# Fitting a minibinder to a Burkholderia acyl carrier protein

The target is an acyl carrier protein from Burkholderia: MTDTRAGEGMELAAILARVRDALVEFNDDADLAELGNEDSLSDTLESFTHFAFLMSLEEKFNLTIPDHEFTFSKMGTLAAIARVLSRYAKSGPDA

The starting design is an 86-residue minibinder: SSKKEEREKVEEILEEAFVEVLEEYGKFDEEAEELIERIVEEALEEAEDEEELPILVAVRRVLKAAGVEDYIEAMRSFKELIKELQ

Backbone model:
């Protein structure tokens, strides 16, 4: 459980769990709790909801994702989102 | 052509929706209006393959440029307004 890699601040698994929780809360759709980590969000979310959700993650993680990564192709799954967030999330004092 | 007219309608709907949402958040002024027009045009030109992507890129750029912090609710408002304006 304590197998955290300090160099990145947050483990990918922890980020993924936060992303999933945020997804369920943001969309008010319990079916999204069942979404697989590699399932396409575009097949389930309307495009506006998908983008608004990504923007909410910028706020939750207190970071800004570059425009060129802020796309459906780069953040189209929970796993992909977590990977992008892990690149831009520095060590957080809040943990 | 009819596709050109359709794109112009989308641009007008987006601009109107941005104005209404930014007014709701007290962030609309003449600078915001100019930003909206430019960002919508740029997003429609820079968008990837999807028709909805240009709209979404524009929304993110406008909200960030205008300093709207409650962008989750602002995005939902955009979605509802666009449906009503169509």
């Amino acid at each position: 459980m304590t197998d955290t890699r300090a160099g990145e601040g947050m483990e990918l698994a922890a980020i993924l769990a936060r992303v999933r929780d945020a997804l369920v809360e943001f969309n008010d759709d319990a079916d999204l709790a069942e979404l697989g980590n590699e399932d396409s969000l575009s097949d389930t979310l309307e495009s506006f909801t998908h983008f608004a959700f990504l923007m909410s993650l910028e706020e939750k993680f207190n970071l800004t994702i570059p425009d060129h990564e802020f796309t459906f192709s780069k953040m189209g799954t929970l796993a992909a989102i977590a990977r992008v967030l892990s690149r831009y999330a520095k060590s957080g004092p809040d943990a | 052509s009819s596709k050109k007219e359709e794109r112009e309608k989308v641009e007008e709907i987006l601009e109107e929706a941005f104005v209404e949402v930014l007014e709701e958040y007290g962030k609309f002024d003449e600078e915001a209006e100019e930003l909206i027009e430019r960002i919508v045009e740029e997003a429609l030109e820079e968008a990837e393959d999807e028709e909805e992507l240009p709209i979404l890129v524009a929304v993110r750029r406008v909200l960030k440029a205008a300093g709207v912090e409650d962008y989750i609710e602002a995005m939902r408002s955009f979605k509802e307004l666009i449906k009503e304006l169509q």

The binder docks through helices 3 and 4. Its L53, L56 and M75 cover a hydrophobic patch around target F48, F51 and F72, while its R60 forms salt bridges with target E58 and D67. All structures and binding changes here are computed, not observed. Every swap is in the binder, and each variant is compared with the baseline, the best design so far.

## L53T + I72L

L53 rests on target F51 and F72, and I72 on target F26 and S56. Does L53T + I72L compromise predicted binding?

No, it is a large improvement and becomes the baseline. T53 touches target T71, while L72 meets target F26, T49 and A52. The leucine may fit better, but the swaps' contributions cannot be separated.

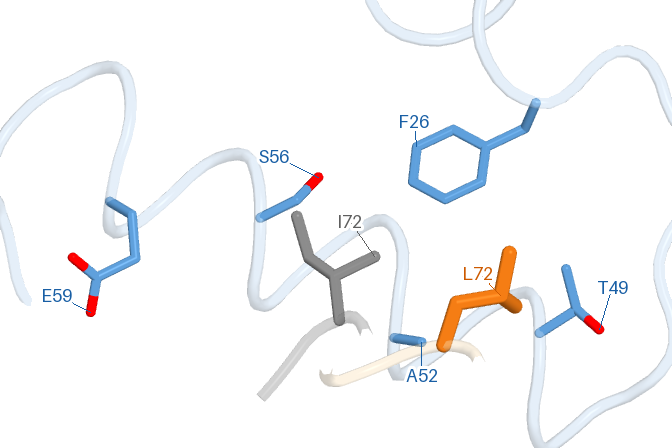
I72L near target F26, T49 and A52, with the old side chain gray, the new one orange and target residues blue. The close-ups each come from a single predicted structure, whose polar contacts are dashed; the text follows the consensus of the predictions, so the two can differ.

## T53F + M75F

T53 touches target T71, and M75 lies against target F48, F51 and A52. Does T53F + M75F weaken or strengthen the modelled association?

It does neither appreciably, so the baseline stays. The pose shifts: F53 spreads across target H50, F51, L54 and F70 to F72, but F75 keeps only target F51. Gains and losses may cancel.

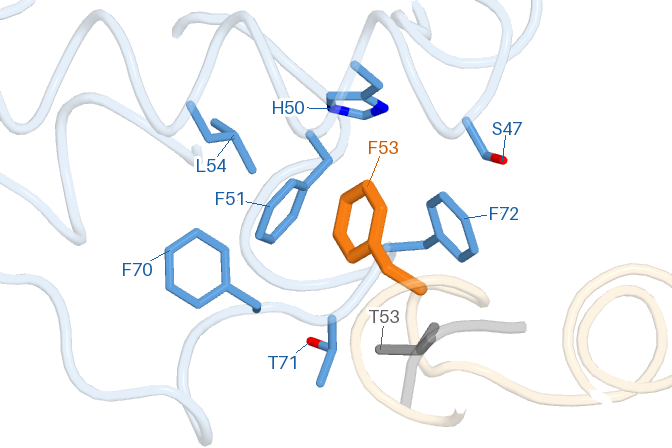
T53F among target H50, F51, L54 and F72.

## E52Y + L56F + K79G

E52 hydrogen-bonds to target S47, L56 sits in the aromatic patch, and K79 pairs with target E46 and touches F48. Would E52Y + L56F + K79G lose predicted grip?

Yes, it loosens greatly, and no reliable pose emerges. Removing polar anchors while adding bulk may be too much at once.

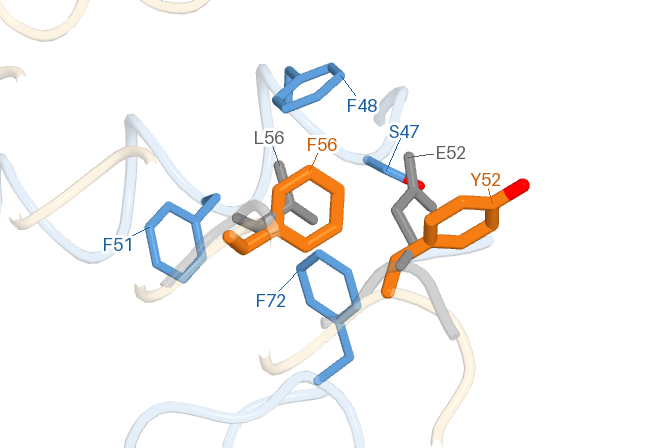
L56F and E52Y near target S47, F48, F51 and F72.

## R61M + M75G

R61 grazes target D67, while M75 covers target F48, F51 and A52. How does predicted affinity change with R61M + M75G?

It falls steeply, leaving the binder's placement uncertain. Glycine probably empties a hydrophobic space and destabilizes helix 4, though R61M may contribute.

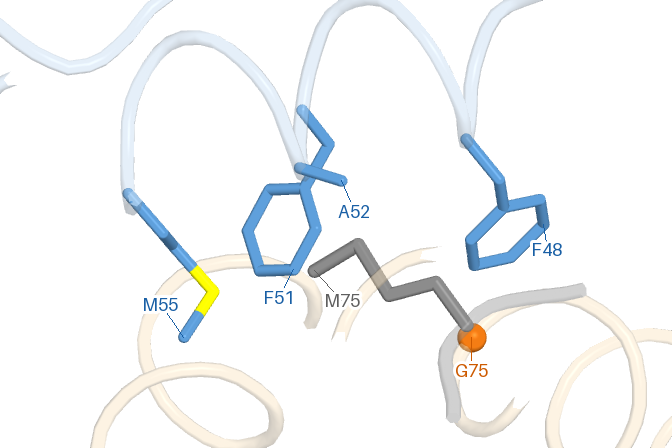
M75G beside target F48, F51, A52 and M55.

## L56F + M75F

L56 and M75 both lean on target F48 and F51. Does L56F + M75F compromise predicted binding?

Yes, and the baseline stands. Both rings keep the old contacts, and F75 adds target M55, but binder Y71 loses target A52 and its hydrogen bond to E59, bonding to E58 instead. The rings may disturb their neighbours in this setting.

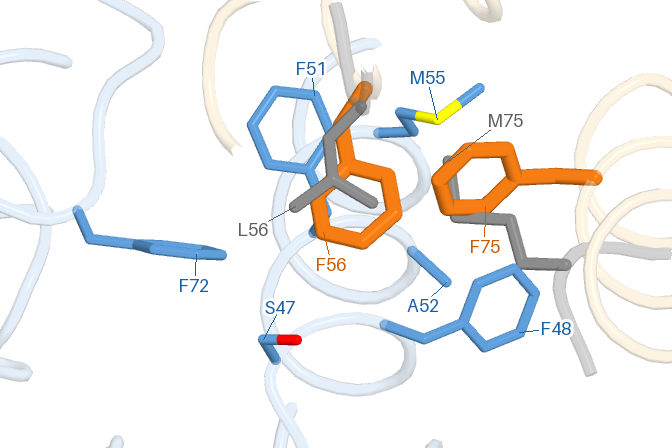
L56F and M75F against target F48, F51 and M55.

## E52D + M75Q + K79P

E52 bonds to target S47, M75 covers the hydrophobic patch, and K79 pairs with target E46. Does E52D + M75Q + K79P weaken or strengthen the modelled association?

It weakens it sharply, with no dependable pose. A shorter acid, a polar group in a greasy site and a proline within a helix are all plausible causes.

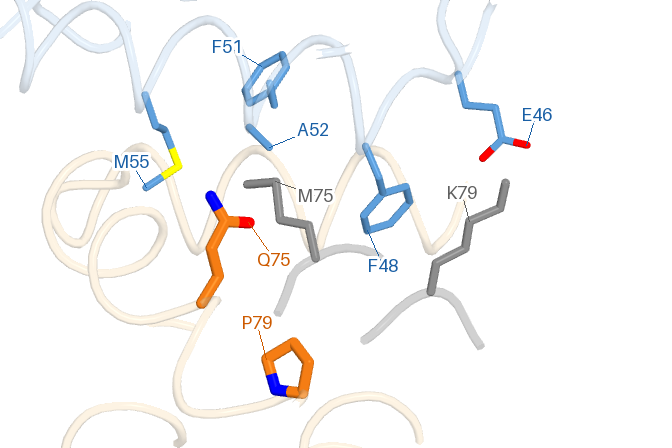
M75Q and K79P laid onto the baseline's pose near target E46, F48 and F51.

## E52Q + F78I

E52 bonds to target S47, and F78 rests on target F48. Would E52Q + F78I lose predicted grip?

Yes, it loosens. Q52 finds no lasting partner and I78 only brushes target F48, suggesting that the acid, the ring or both help seat the binder.

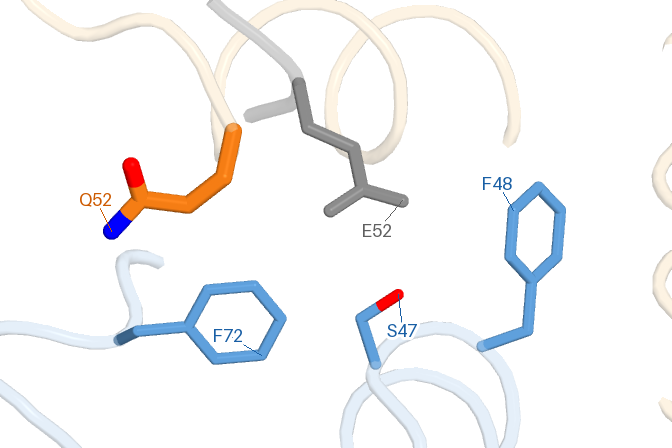
E52Q near target S47, F48 and F72.

## L72V + M75R + R76Q

L72 meets target F26, T49 and A52, M75 covers the patch, and R76 grazes target T49. What happens to predicted affinity with L72V + M75R + R76Q?

It plunges, and the docking becomes unreliable. Burying arginine's charge beside target F48 and F51 is the likeliest problem, though it is not tested alone.

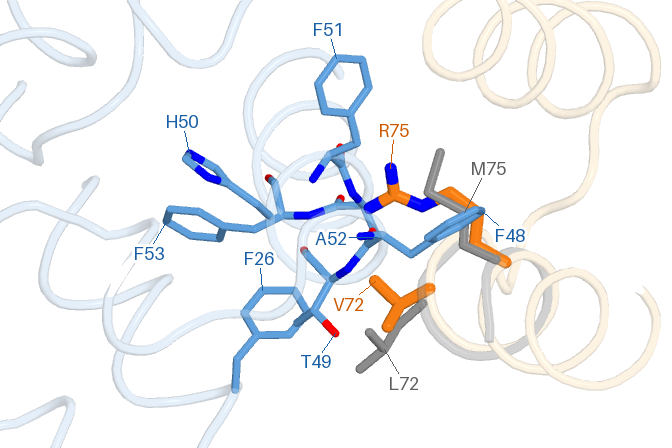
M75R and L72V laid onto the baseline's pose near target F26, F48, F51 and A52.

## L56F + Y71P

L56 sits in the aromatic patch, while Y71 touches target A52, M55 and S56 and hydrogen-bonds to E59. Does L56F + Y71P compromise predicted binding?

Yes, severely, and no trustworthy pose remains. This baseline may depend on the tyrosine's contacts, accommodate F56 poorly, or both.

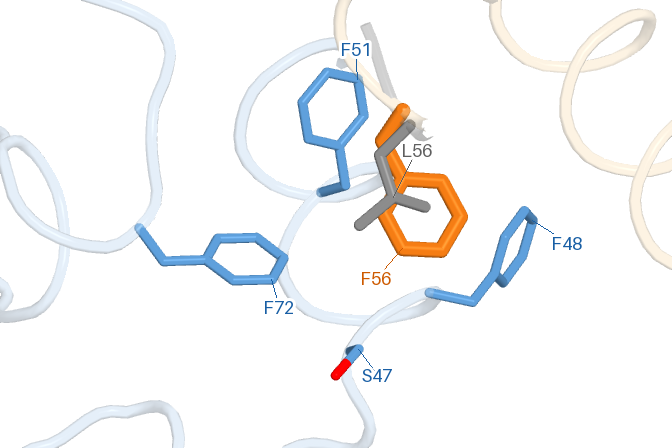
L56F among target S47, F48, F51 and F72.

## T53F + L56F + M75F + K79G

T53 touches target T71, L56 and M75 flank target F48 and F51, and K79 pairs with target E46. Does T53F + L56F + M75F + K79G weaken or strengthen the modelled association?

It strengthens it, giving a new baseline. F53 covers target H50, F51, L54, T71 and F72, while F56 and F75 both press on target F48 and F51. The salt bridges from binder K64 and K79 disappear. Since the earlier phenylalanine pairs brought no gain, the rings may work as a set, perhaps helped by G79.

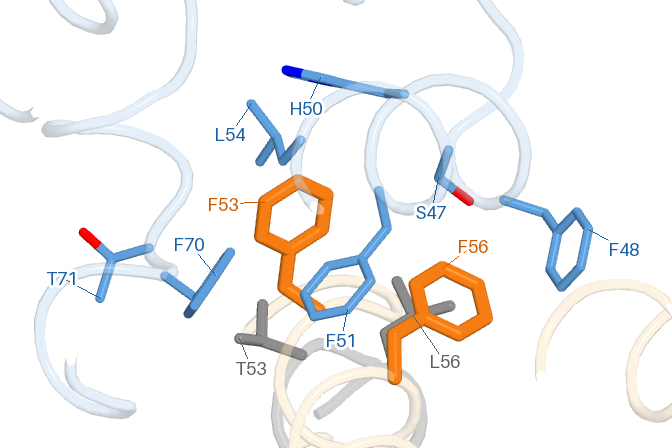
T53F and L56F against target F48, H50, F51 and L54.

## F53A + G79L

F53 spans target H50, F51, L54, T71 and F72, whereas G79 scarcely reaches target F48. Would F53A + G79L lose predicted grip?

Yes, by a wide margin. A53 retains only target F72, and L79's contact with target F48 does not compensate. The missing ring probably leaves much of the patch uncovered.

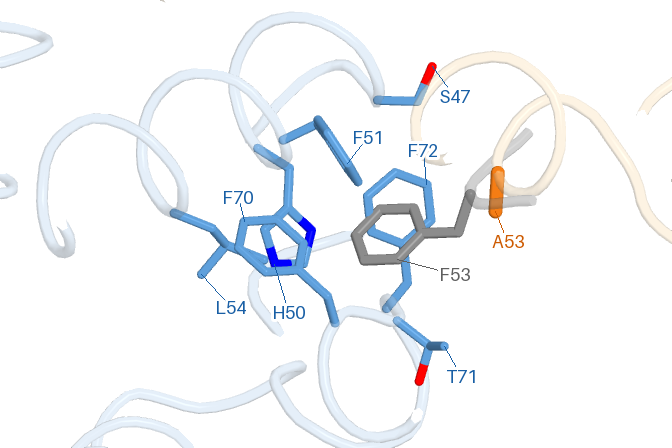
F53A near target H50, F51, L54 and F72.

## Y71K + G79W

Y71 now touches target M55 and bonds to E58, and G79 grazes target F48. How does predicted affinity respond to Y71K + G79W?

It holds about steady, and the baseline stays. K71 only skims target M55, while W79 settles on target F48. Either these effects offset each other or neither position matters much here.

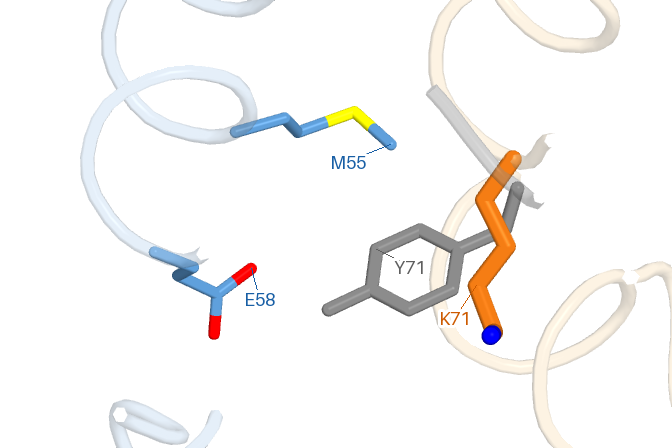
Y71K beside target M55 and E58.

## R61I + D70A + Y71H

R61 forms a salt bridge with target D67, D70 lies near the like-charged target E59, and Y71 contacts target M55 and E58. Does R61I + D70A + Y71H compromise predicted binding?

Yes, heavily, with no credible pose. Losing R61's salt bridge may outweigh any relief of repulsion, or D70 may help shape the binder's loop.

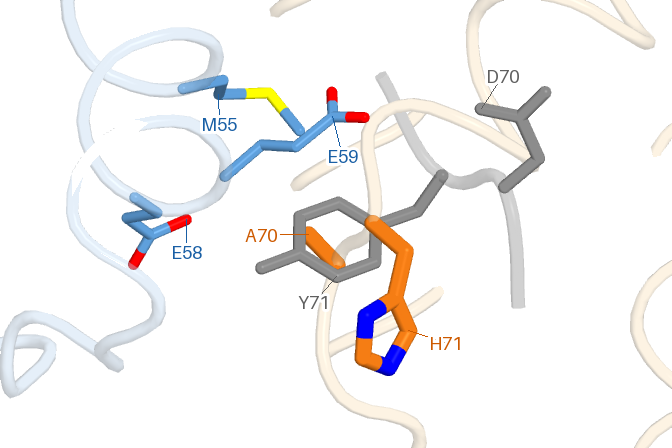
Y71H and D70A near target M55, E58 and E59.

## E51D + K64I

E51, in a loop, has no lasting target contact, and K64 only brushes target E58 and T64. Does E51D + K64I weaken or strengthen the modelled association?

It strengthens it, and both swaps carry forward. D51 now rests against target F72, while I64 has no stable partner on the target. That small change does not clearly explain the gain.

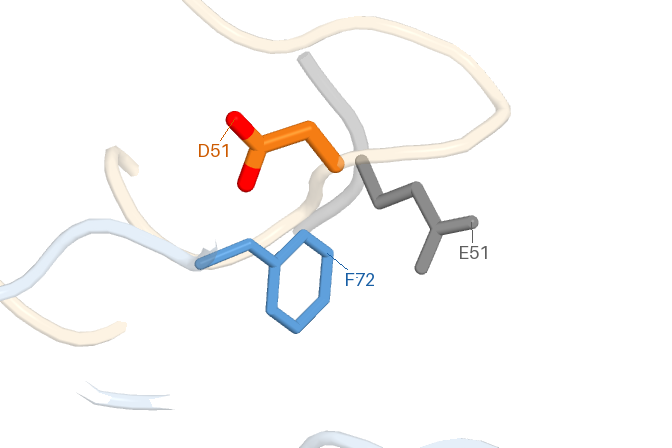
E51D beside target F72.

## F18L + Y71P + R76L

F18, in helix 1, makes no steady target contact, Y71 contacts target M55 and E58, and R76 grazes target F26 and F48. Would F18L + Y71P + R76L lose predicted grip?

No, it tightens, and this becomes the baseline. L76 lies on target F48, plausibly extending the hydrophobic cover. L18 stays off the interface and P71 just skims target M55. Proline may be tolerated now because it sits at the start of helix 4 and the phenylalanines carry more of the interface.

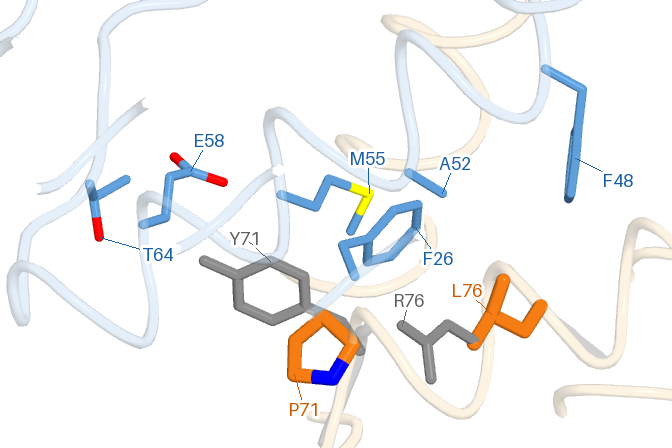
Y71P and R76L near target F26, F48, M55 and E58.

## E34R + A47Q

Neither E34, in helix 2, nor A47, in a loop, holds on to the target. What does E34R + A47Q do to predicted affinity?

It stays about level, so the baseline is kept. Neither new side chain engages the target, which probably explains the indifference.

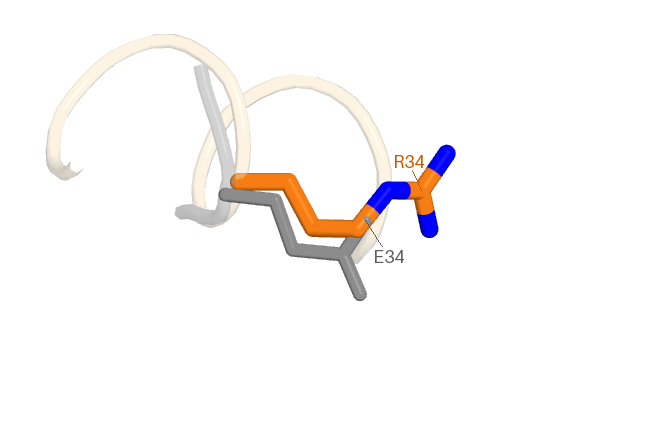
E34R, with no target residue close enough to draw.

## E52Y + R60K + L72F + G79S

E52 bonds to target S47, and R60 links target E58, D67 and the backbone of I65. L72 touches target A52, S56 and E59, and G79 grazes target F48. Does E52Y + R60K + L72F + G79S compromise predicted binding?

Yes, badly. Y52 loses the hydrogen bond, and K60 keeps target E58 but lets go of D67, I65 and F70. New packing by binder F72 and S79 apparently cannot replace these anchors.

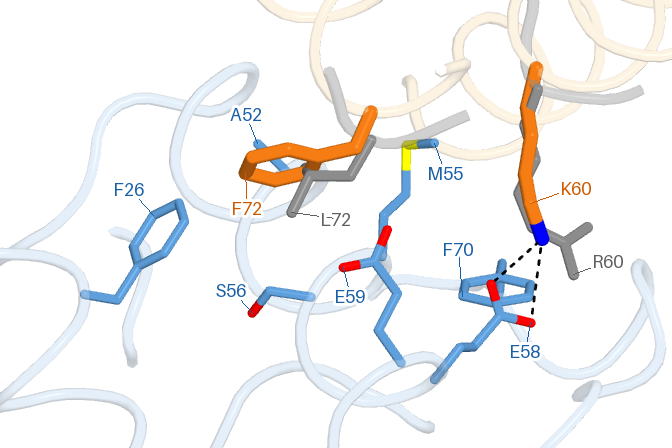
R60K and L72F near target F26, M55, E58 and F70.

## The best design

The F18L + Y71P + R76L variant is the best overall, with a confidently modelled interface and far better predicted binding than the start. It also inherits E51D, F53, L56F, K64I, I72L, M75F and K79G.

Its sequence is: SSKKEEREKVEEILEEALVEVLEEYGKFDEEAEELIERIVEEALEEAEDEDEFPIFVAVRRVLIAAGVEDPLEAFLSFGELIKELQ

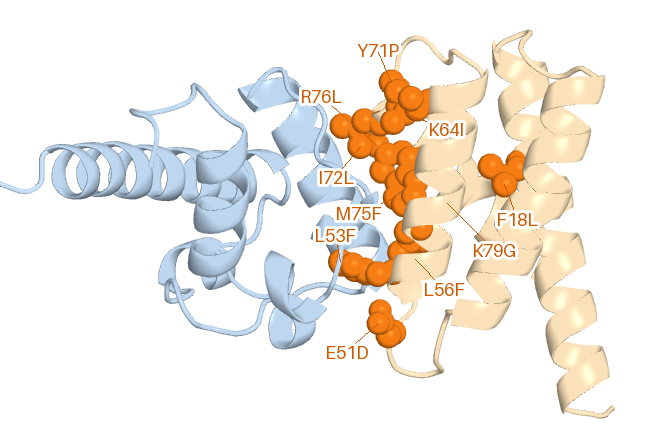
The final complex, with the target pale blue, the binder pale orange and side chains that differ from the start as orange spheres.

## What this target wants

The predictions favor broad hydrophobic cover over target F48, F51, M55 and F72. Binder phenylalanines at 53, 56 and 75 supply it best together, supported by V57 and leucines at 72 and 76.

Around that core, they favor glutamate at binder 52 for target S47, and arginines at 60 and 61 for the acidic target E58 and D67. Every variant replacing one of these fares worse, although always alongside other swaps.

They disfavor alanine at binder 53 and glycine, polar or charged residues at 75. Positions 71 and 79 appear more forgiving once the aromatic core is in place, so a swap that fails on one baseline can still belong in a later one.